# A nanobody against the carrier domain of Preu2

The target was the carrier domain of Preu2, a reducing polyketide synthase from the fungus Preussia isomera.

Target sequence: SSSHDIIRNGLVERLSVLLQVDVKQIDEDISLLDMGIDSLVASEIGSWARKELRVQIPHSMIFGGASVANIVDFAVAHL

Starting nanobody sequence: QVQLQESGGGLVQPGGSLRLSCAASGTGASFYAAGWYRQAPGKERELVASILGRDFTYYAESVEGRFTISRDNVKNTLYLQMNSLKPEDTAMYYCRDLRTRSWGQGTQVTVSS

This is the structural model for those sequences.
């Protein structure tokens, strides 16, 4: 859907900046932990979701092994 | 349209167990992304547990270690196993299909001596 695509693209762009990788290198199906996030990046993702989407993503979800696809599904459901 | 029906609620003593079920019917039911929520009197509805995609699960801190979410893709049924129940778990419990944003009607869980 449009909301799904907009949120996915926004998260991927944010991660691209935070991790200093090309957006094409971001695999939405692997866990953020496997992509090498740390607590700072996790906090930035949480802030982005609150500010831009008005969605609260549980911090423990991000550190619990969620992928980009998981976070997008969650965020869309909680708009 | 997906229709969801919860069952398995009831009255139970502290320390007891209940297993909630949520049967999905209609076109598109899959529970590939799904959750259980609860609402106690006077409180907002809160997320209790979710299952996202193939096998990622999330639990609220208040239920972690006591509750287990699962699904049966053949039966299109979502489950919540609730162990070591406390009076604080008393609430109306709702299932939700996150892809369709559909809600069930709710099943009451009451934990009381």
């Amino acid at each position: 859907s449009s909301s799904h695509d907009i949120i996915r693209n926004g998260l991927v762009e944010r991660l691209s900046v935070l991790l200093q990788v090309d957006v094409k290198q971001i695999d939405e199906d692997i866990s953020l932990l496997d992509m090498g996030i740390d607590s700072l990046v996790a906090s930035e993702i949480g802030s982005w979701a609150r500010k831009e989407l008005r969605v609260q993503i549980p911090h423990s979800m991000i550190f619990g092994g969620a992928s980009v696809a998981n976070i997008v599904d969650f965020a869309v459901a909680h708009l | 349209q997906v229709q969801l029906q919860e069952s398995g609620g009831g009255l139970v003593q502290p320390g007891g167990s209940l297993r909630l079920s949520c049967a999905a019917s209609g076109t598109g039911a899959s529970f590939y992304a799904a959750g259980w929520y609860r609402q106690a009197p006077g409180k907002e509805r809160e997320l209790v547990a979710s299952i996202l995609g193939r096998d990622f699960t999330y639990y609220a801190e208040s239920v972690e270690g006591r509750f287990t979410i699962s699904r049966d893709n053949v039966k299109n049924t979502l489950y919540l196993q609730m162990n070591s129940l406390k009076p604080e778990d008393t609430a109306m419990y709702y299932c939700r299909d996150l892809r369709t944003r559909s809600w069930g009607q709710g099943t009451q869980v009451t934990v009381s001596s």

The site on the target was largely helical. It comprised Ser1, Ser3 and His4 at the N-terminus, a patch formed by Met61, Gly64, Gly65 and Ala66, and the C-terminal helix bearing Ala69, Asn70, Asp73, Phe74, Val76, Ala77 and His78.

All structures were computed, and computation, not measurement, decided whether a mutation strengthened binding, weakened it or left it alone. Each design was made from the incumbent, the best design so far, and compared with it. Mutations were always in the nanobody, whose residues are numbered sequentially, not by an antibody scheme.

## Design 1: Ser50Tyr, Tyr58Leu and Leu98Tyr

The starting nanobody had no reliable pose on the target, so its residues had no assignable contacts. Ser50Tyr and Tyr58Leu relocated an aromatic ring within CDR2, and Leu98Tyr added one to CDR3. The design was predicted to bind worse. It too lacked a dependable pose, leaving the decline unexplained.

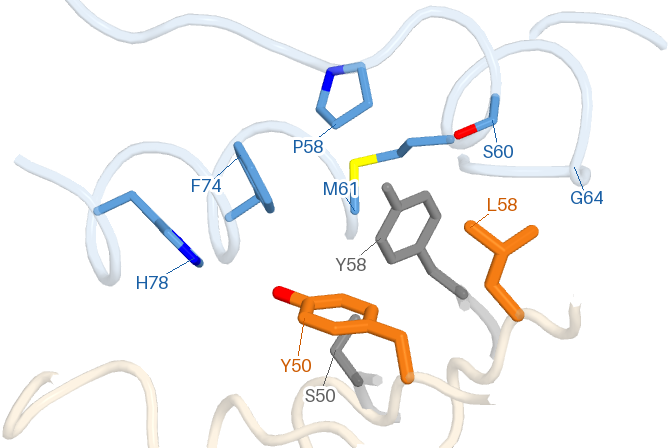
Tyr58Leu and Ser50Tyr near target Met61, Phe74 and His78, with old side chains in gray, new ones in orange and target residues in blue. These views use one predicted model apiece and draw its polar contacts as dashes; the discussion ignores those that don't recur across predictions.

## Design 2: Ala29Ser, Phe31Leu and Ala33Val

Ala29Ser, Phe31Leu and Ala33Val altered CDR1 residues with no known partners, adding a hydroxyl, removing a ring and adding a branch. Predicted binding was worse than that of the start. No trustworthy arrangement emerged to suggest why.

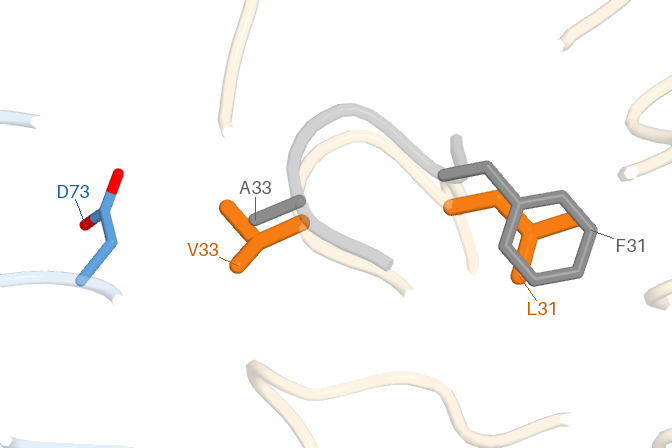
Ala33Val and Phe31Leu with target Asp73.

## Design 3: Phe56Leu and Leu98Glu

Phe56Leu removed an aromatic ring from CDR2, and Leu98Glu put a charge in CDR3, again at positions without defined contacts. This design was also predicted to bind worse, and its placement remained uncertain.

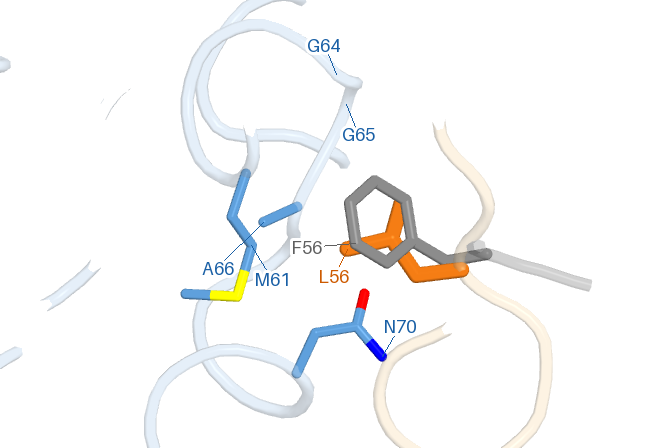
Phe56Leu with target Met61, Gly64, Gly65, Ala66 and Asn70.

## Design 4: Phe56Tyr, Arg96His and Arg99Tyr

In the still unplaced starting nanobody, Phe56Tyr added a hydroxyl, while Arg96His and Arg99Tyr reduced the positive charge of CDR3. Computed binding fell. The model was too uncertain to supply a cause, and the start remained the incumbent.

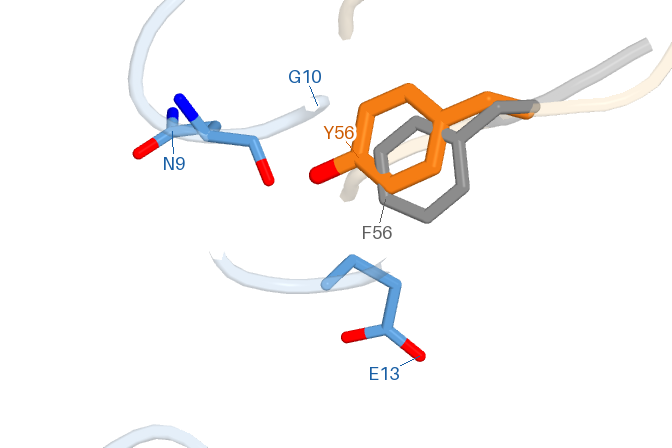
Phe56Tyr with target Asn9, Gly10 and Glu13, the old nanobody superimposed on the new pose.

## Design 5: Leu98Ile and Arg101Glu

Leu98Ile moved a side-chain branch closer to the CDR3 backbone, and Arg101Glu reversed a charge in the same loop. Neither old residue had an established partner. The design was predicted to bind far better and became the incumbent.

A well-defined pose now appeared, with Ile98 resting against target Val76 and Ala77, a natural match of aliphatic surfaces. Glu101 only grazed target Ser3 and His4, although a carboxylate may have suited the N-terminal region better than arginine. Neither mutation could be credited alone.

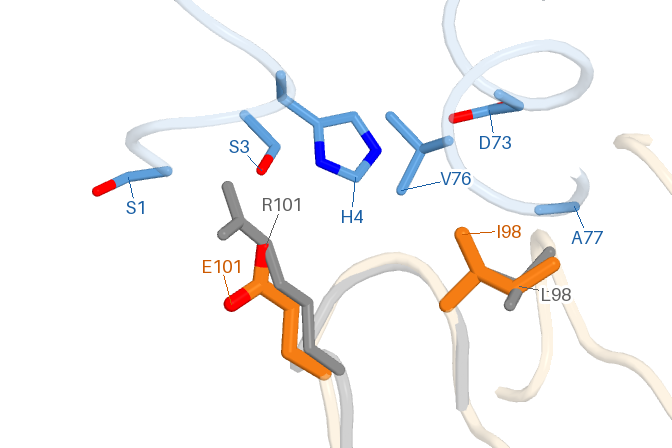
Leu98Ile and Arg101Glu with target Ser3, His4, Val76 and Ala77, the old nanobody superimposed on the new pose.

## Design 6: Tyr32Phe and Arg96Lys

Tyr32Phe changed a CDR1 residue that brushed target Asp73, and Arg96Lys replaced an arginine hydrogen-bonded to the backbone of target Val76. The prediction was for far worse binding.

Phe32 made no lasting contact, and Lys96 scarcely reached Val76. Nanobody Leu47 lost target Ala77, although nanobody Tyr37 now packed there and Glu101 bonded to target Ser1. Lysine probably could not reproduce the reach and hydrogen-bonding geometry of arginine, despite sharing its charge.

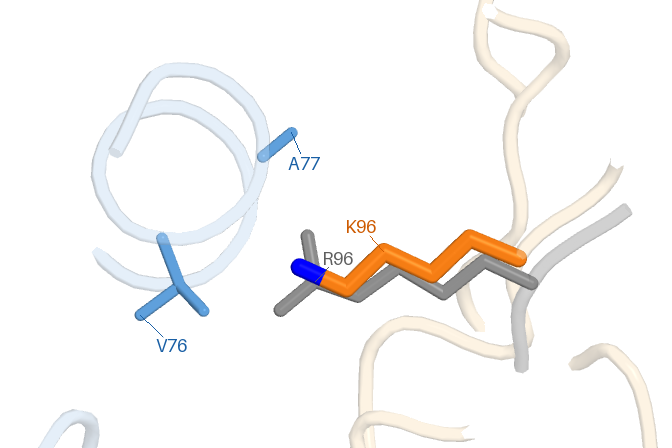
Arg96Lys with target Val76 and Ala77.

## Design 7: Tyr32Arg and Phe56Arg

Tyr32Arg replaced the tyrosine beside target Asp73, and Phe56Arg replaced a ring lying across target Met61, Gly64, Gly65, Ala66 and Asn70. Modelled binding was far worse, and the defined pose was lost. Glycines expose flat backbone on which a ring can lie, and a flexible, charged arginine was probably a poor substitute there.

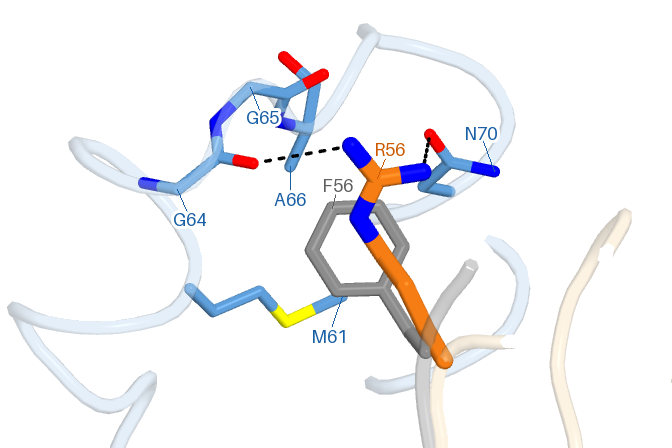
Phe56Arg with target Met61, Gly64, Gly65, Ala66 and Asn70.

## Design 8: Tyr58Trp, Arg99Ala and Glu101Gln

Tyr58Trp enlarged a ring packed against target Phe74 and His78. Arg99Ala removed a salt bridge to target Asp73, and Glu101Gln neutralized the residue skimming target Ser3 and His4. The design was predicted to bind far worse and could not be placed reliably. Loss of the salt bridge was a plausible cause, though either other mutation may have contributed.

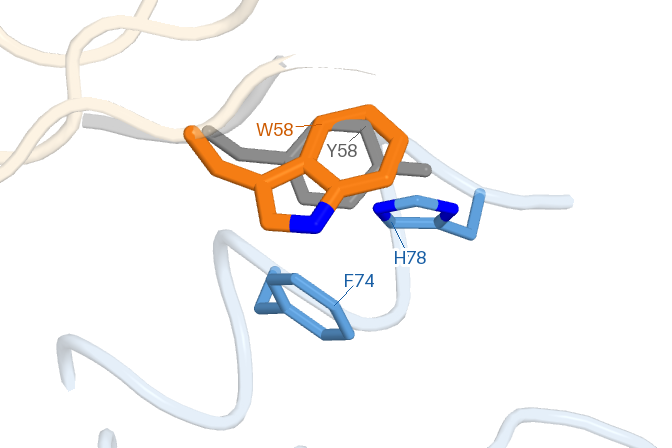
Tyr58Trp with target Phe74 and His78, the variant superimposed on the earlier pose.

## Design 9: Tyr32Asp and Arg54Gly

Tyr32Asp put an acid where tyrosine had lightly touched target Asp73, and Arg54Gly removed a CDR2 side chain with no stable partner. Predicted binding improved, and both mutations joined Ile98 and Glu101 in the new incumbent.

Neither new residue held a contact, but the backbone of nanobody Gly53 gained a hydrogen bond to target Asn70. A flexible glycine next door may have let the loop adjust, although Asp32 could also have helped indirectly.

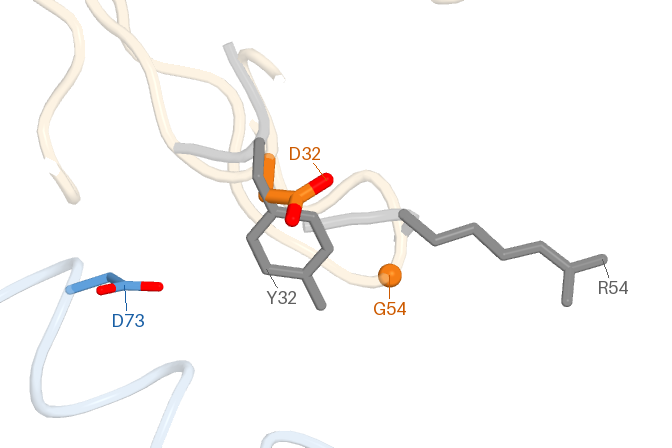
Tyr32Asp and Arg54Gly with target Asp73.

## Design 10: Gly53Phe and Ile98Ser

Gly53Phe added a ring to the residue bonded to target Asn70, while Ile98Ser shortened the side chain covering target Val76 and Ala77. Computed binding dropped sharply, and no credible pose remained. A small polar serine probably covered this nonpolar patch poorly, and Phe53 may also have disturbed CDR2.

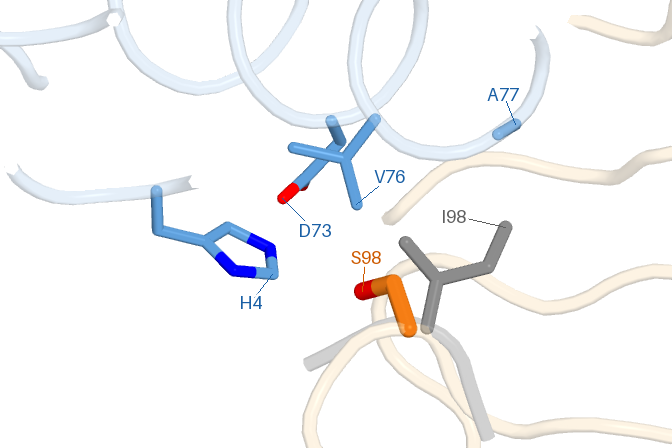
Ile98Ser with target His4, Asp73, Val76 and Ala77, the variant superimposed on the earlier pose.

## Design 11: Phe56Trp, Tyr58Gly and Arg99His

Phe56Trp enlarged the ring on the target's glycine-rich patch, Tyr58Gly deleted the one against target Phe74 and His78, and Arg99His replaced the partner of target Asp73. Binding was predicted to be far worse. The pose became indeterminate, plausibly because separate parts of the interface were disturbed at once.

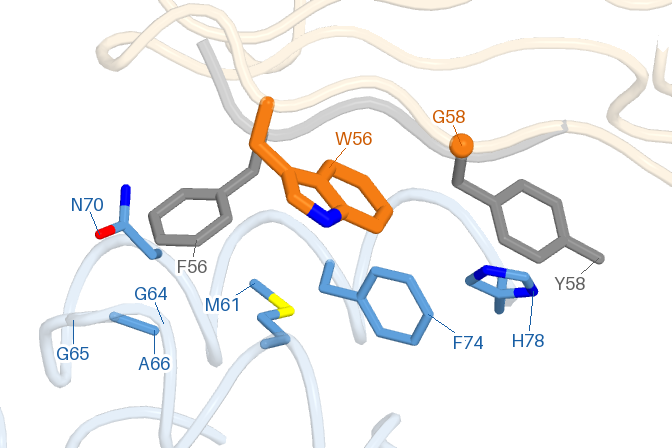
Phe56Trp and Tyr58Gly with target Met61, Asn70, Phe74 and His78, the variant superimposed on the earlier pose.

## Design 12: Phe31Leu, Gly54Arg and Glu101Arg

Phe31Leu and Gly54Arg changed residues without persistent contacts. Glu101Arg replaced a glutamate that, in this incumbent, lay against target His4 and hydrogen-bonded to it. The design was predicted to bind far worse and had no settled pose. Both arginines undid earlier mutations, so loss of the His4 bond, reduced loop flexibility or added positive charge might have been responsible.

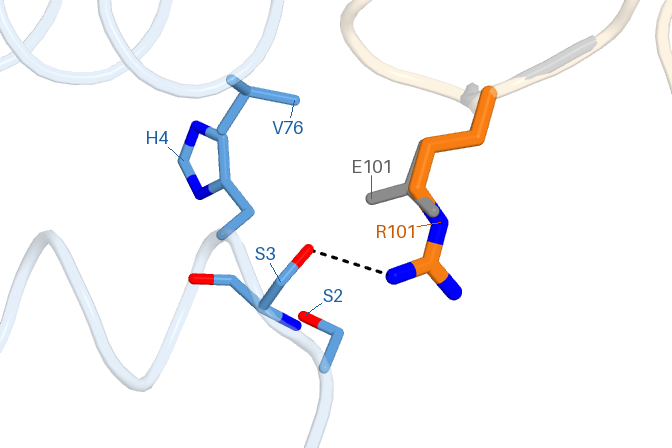
Glu101Arg with target Ser2, Ser3, His4 and Val76.

## Design 13: Ser30Asn, Phe31Leu and Gly53Lys

Ser30Asn and Phe31Leu altered CDR1 residues that had no regular target partner, and Gly53Lys added a long side chain where the backbone bonded to target Asn70. This design was predicted to bind better, and all three mutations passed into the incumbent.

Lys53 kept the backbone bond, while Asn30 and Leu31 remained unengaged. Glu101 gained packing against target Val76 and now bonded to target Ser1. These distant adjustments did not reveal which mutation helped.

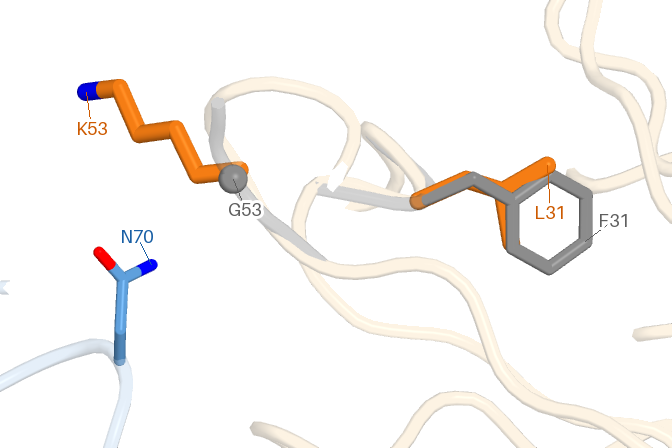
Gly53Lys and Phe31Leu with target Asn70.

## Design 14: Ile98Asp and Arg99Pro

Ile98Asp placed an acid where isoleucine met target Asp73, Val76 and Ala77, and Arg99Pro removed the salt bridge to Asp73. Far worse binding was predicted, with no reliable placement. Asp98 was probably repelled by the target aspartate and ill suited to its nonpolar neighbors, and proline may have distorted CDR3.

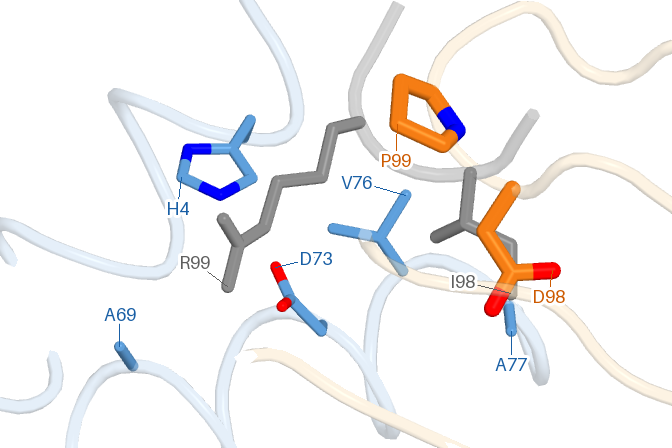
Ile98Asp and Arg99Pro with target Ala69, Asp73, Val76 and Ala77.

## Design 15: Leu52Lys and Ile98Trp

Leu52Lys charged a CDR2 position packed against target Asp73 and Phe74, and Ile98Trp enlarged the residue over target Asp73, Val76 and Ala77. Modelled binding was much worse, and the pose was no longer defined. Burying lysine beside Phe74 may have been costly despite the nearby acid, and tryptophan may have been too bulky.

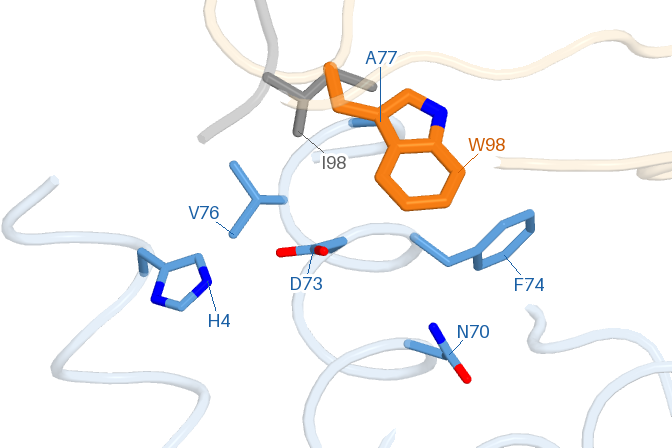
Ile98Trp with target Asp73, Phe74, Val76 and Ala77.

## Design 16: Ile98Trp and Glu101Thr

Ile98Trp again replaced the isoleucine on the target helix, now with Glu101Thr, which shortened the residue touching target Ser1 and Val76. The pair was predicted to bind far worse.

The nanobody shifted, bringing Trp98 against target Asp73, Phe74, Ala77 and His78 and leaving Thr101 without a stable partner. In the framework, Tyr37 traded its bond to the Ala77 backbone for one to His78, and Leu47 lost both residues. New packing of nanobody Leu52 on target Asn70 and nanobody Tyr58 on target Pro58 did not compensate. The large indole probably displaced the interface, though the loss of Glu101 may also have mattered.

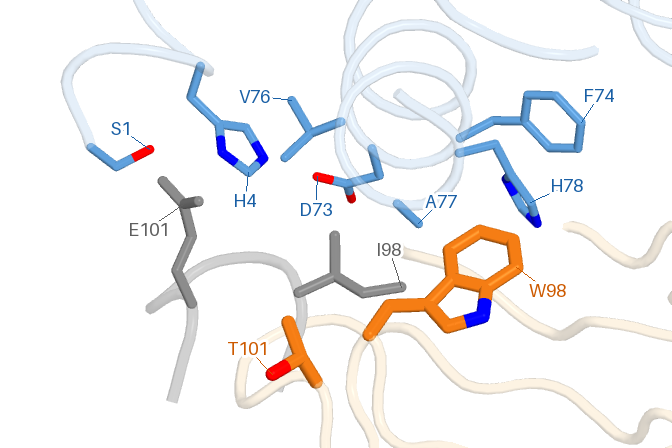
Ile98Trp and Glu101Thr with target Ser1, Asp73, Phe74, Val76, Ala77 and His78.

## Design 17: Lys53Asn and Glu101Arg

Lys53Asn changed the residue whose backbone held target Asn70, and Glu101Arg reversed the charge beside target Ser1 and Val76. Predicted binding fell steeply. Asn53 preserved the backbone bond, whereas Arg101 lost the glutamate's contacts and merely brushed target Ser3 and His4. The charge reversal was therefore the likelier cause, though it was not tested alone.

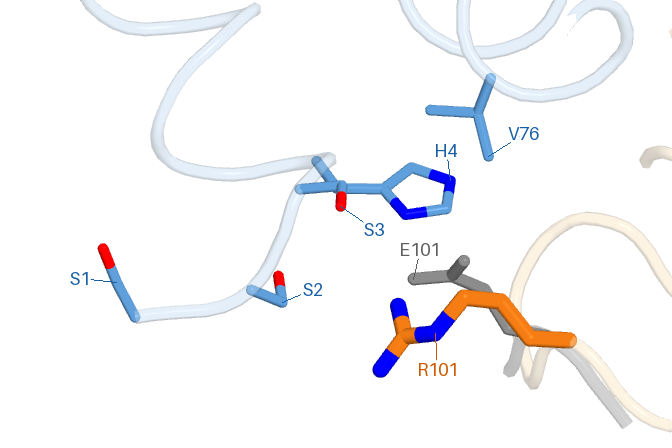
Glu101Arg with target Ser1, Ser3, His4 and Val76.

## Design 18: Tyr58Gly and Arg96Ser

Tyr58Gly removed the ring against target Phe74 and His78, and Arg96Ser shortened the residue bonded to the backbone of target Val76. The design was predicted to bind worse, so the incumbent stood. Neither new residue engaged the target consistently, and nanobody Phe56 lost target Met61. Both replacements were probably too small to span the gap.

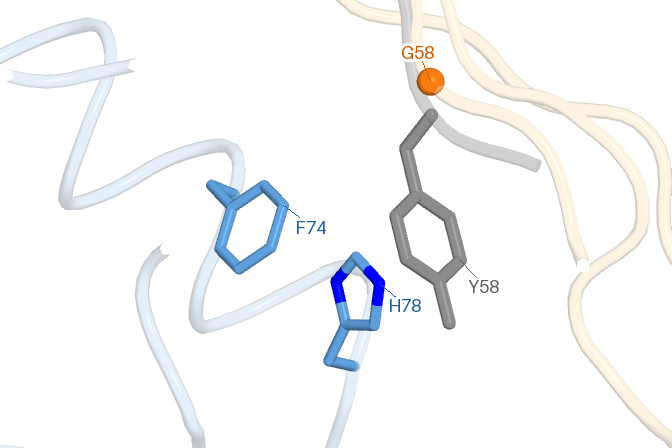
Tyr58Gly with target Phe74 and His78.

## The resulting nanobody

Design 13 was the best overall. It carried Ser30Asn, Phe31Leu, Tyr32Asp, Gly53Lys, Arg54Gly, Leu98Ile and Arg101Glu, had a confidently modelled interface, and was predicted to bind far better than the start.

Final sequence: QVQLQESGGGLVQPGGSLRLSCAASGTGANLDAAGWYRQAPGKERELVASILKGDFTYYAESVEGRFTISRDNVKNTLYLQMNSLKPEDTAMYYCRDIRTESWGQGTQVTVSS

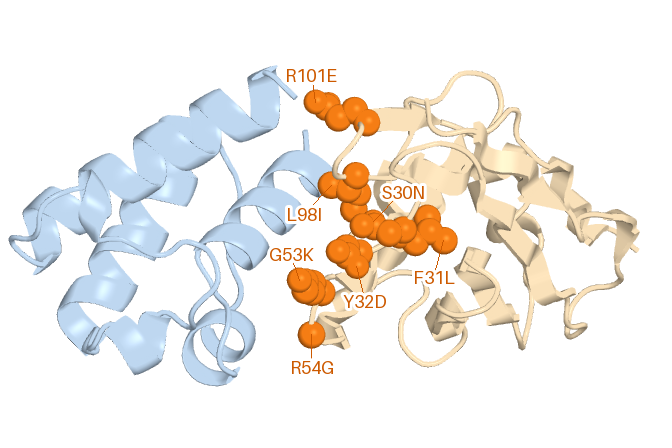
The whole final complex, with the target in pale blue, the nanobody in pale orange and side chains that differ from the start as orange spheres.

## What the target asked of a binder

Because mutations always came in groups, preferences at single positions remained inferences. In CDR3, the predictions favored a medium-sized aliphatic residue, Ile98, against target Val76 and Ala77, and an acid, Glu101, near the target's N-terminus. They also favored two arginines, with Arg96 bonding to the Val76 backbone and Arg99 pairing with target Asp73.

In CDR2, they favored nonpolar and aromatic side chains: Leu52 against target Asp73 and Phe74, Phe56 across the glycine-rich patch, and Tyr58 against target Phe74 and His78. Position 53 held target Asn70 through its backbone, perhaps aided by Gly54. Nanobody Ala33 on target Asp73, together with framework Tyr37 and Leu47 around target Ala77 and His78, completed the interface.

The changes to avoid were those seen in designs predicted to bind worse: polar, acidic or bulky aromatic residues at 98, arginine at 101, positive charge at 52 or 56, and replacement of Phe56, Tyr58, Arg96 or Arg99, even by a chemically similar residue.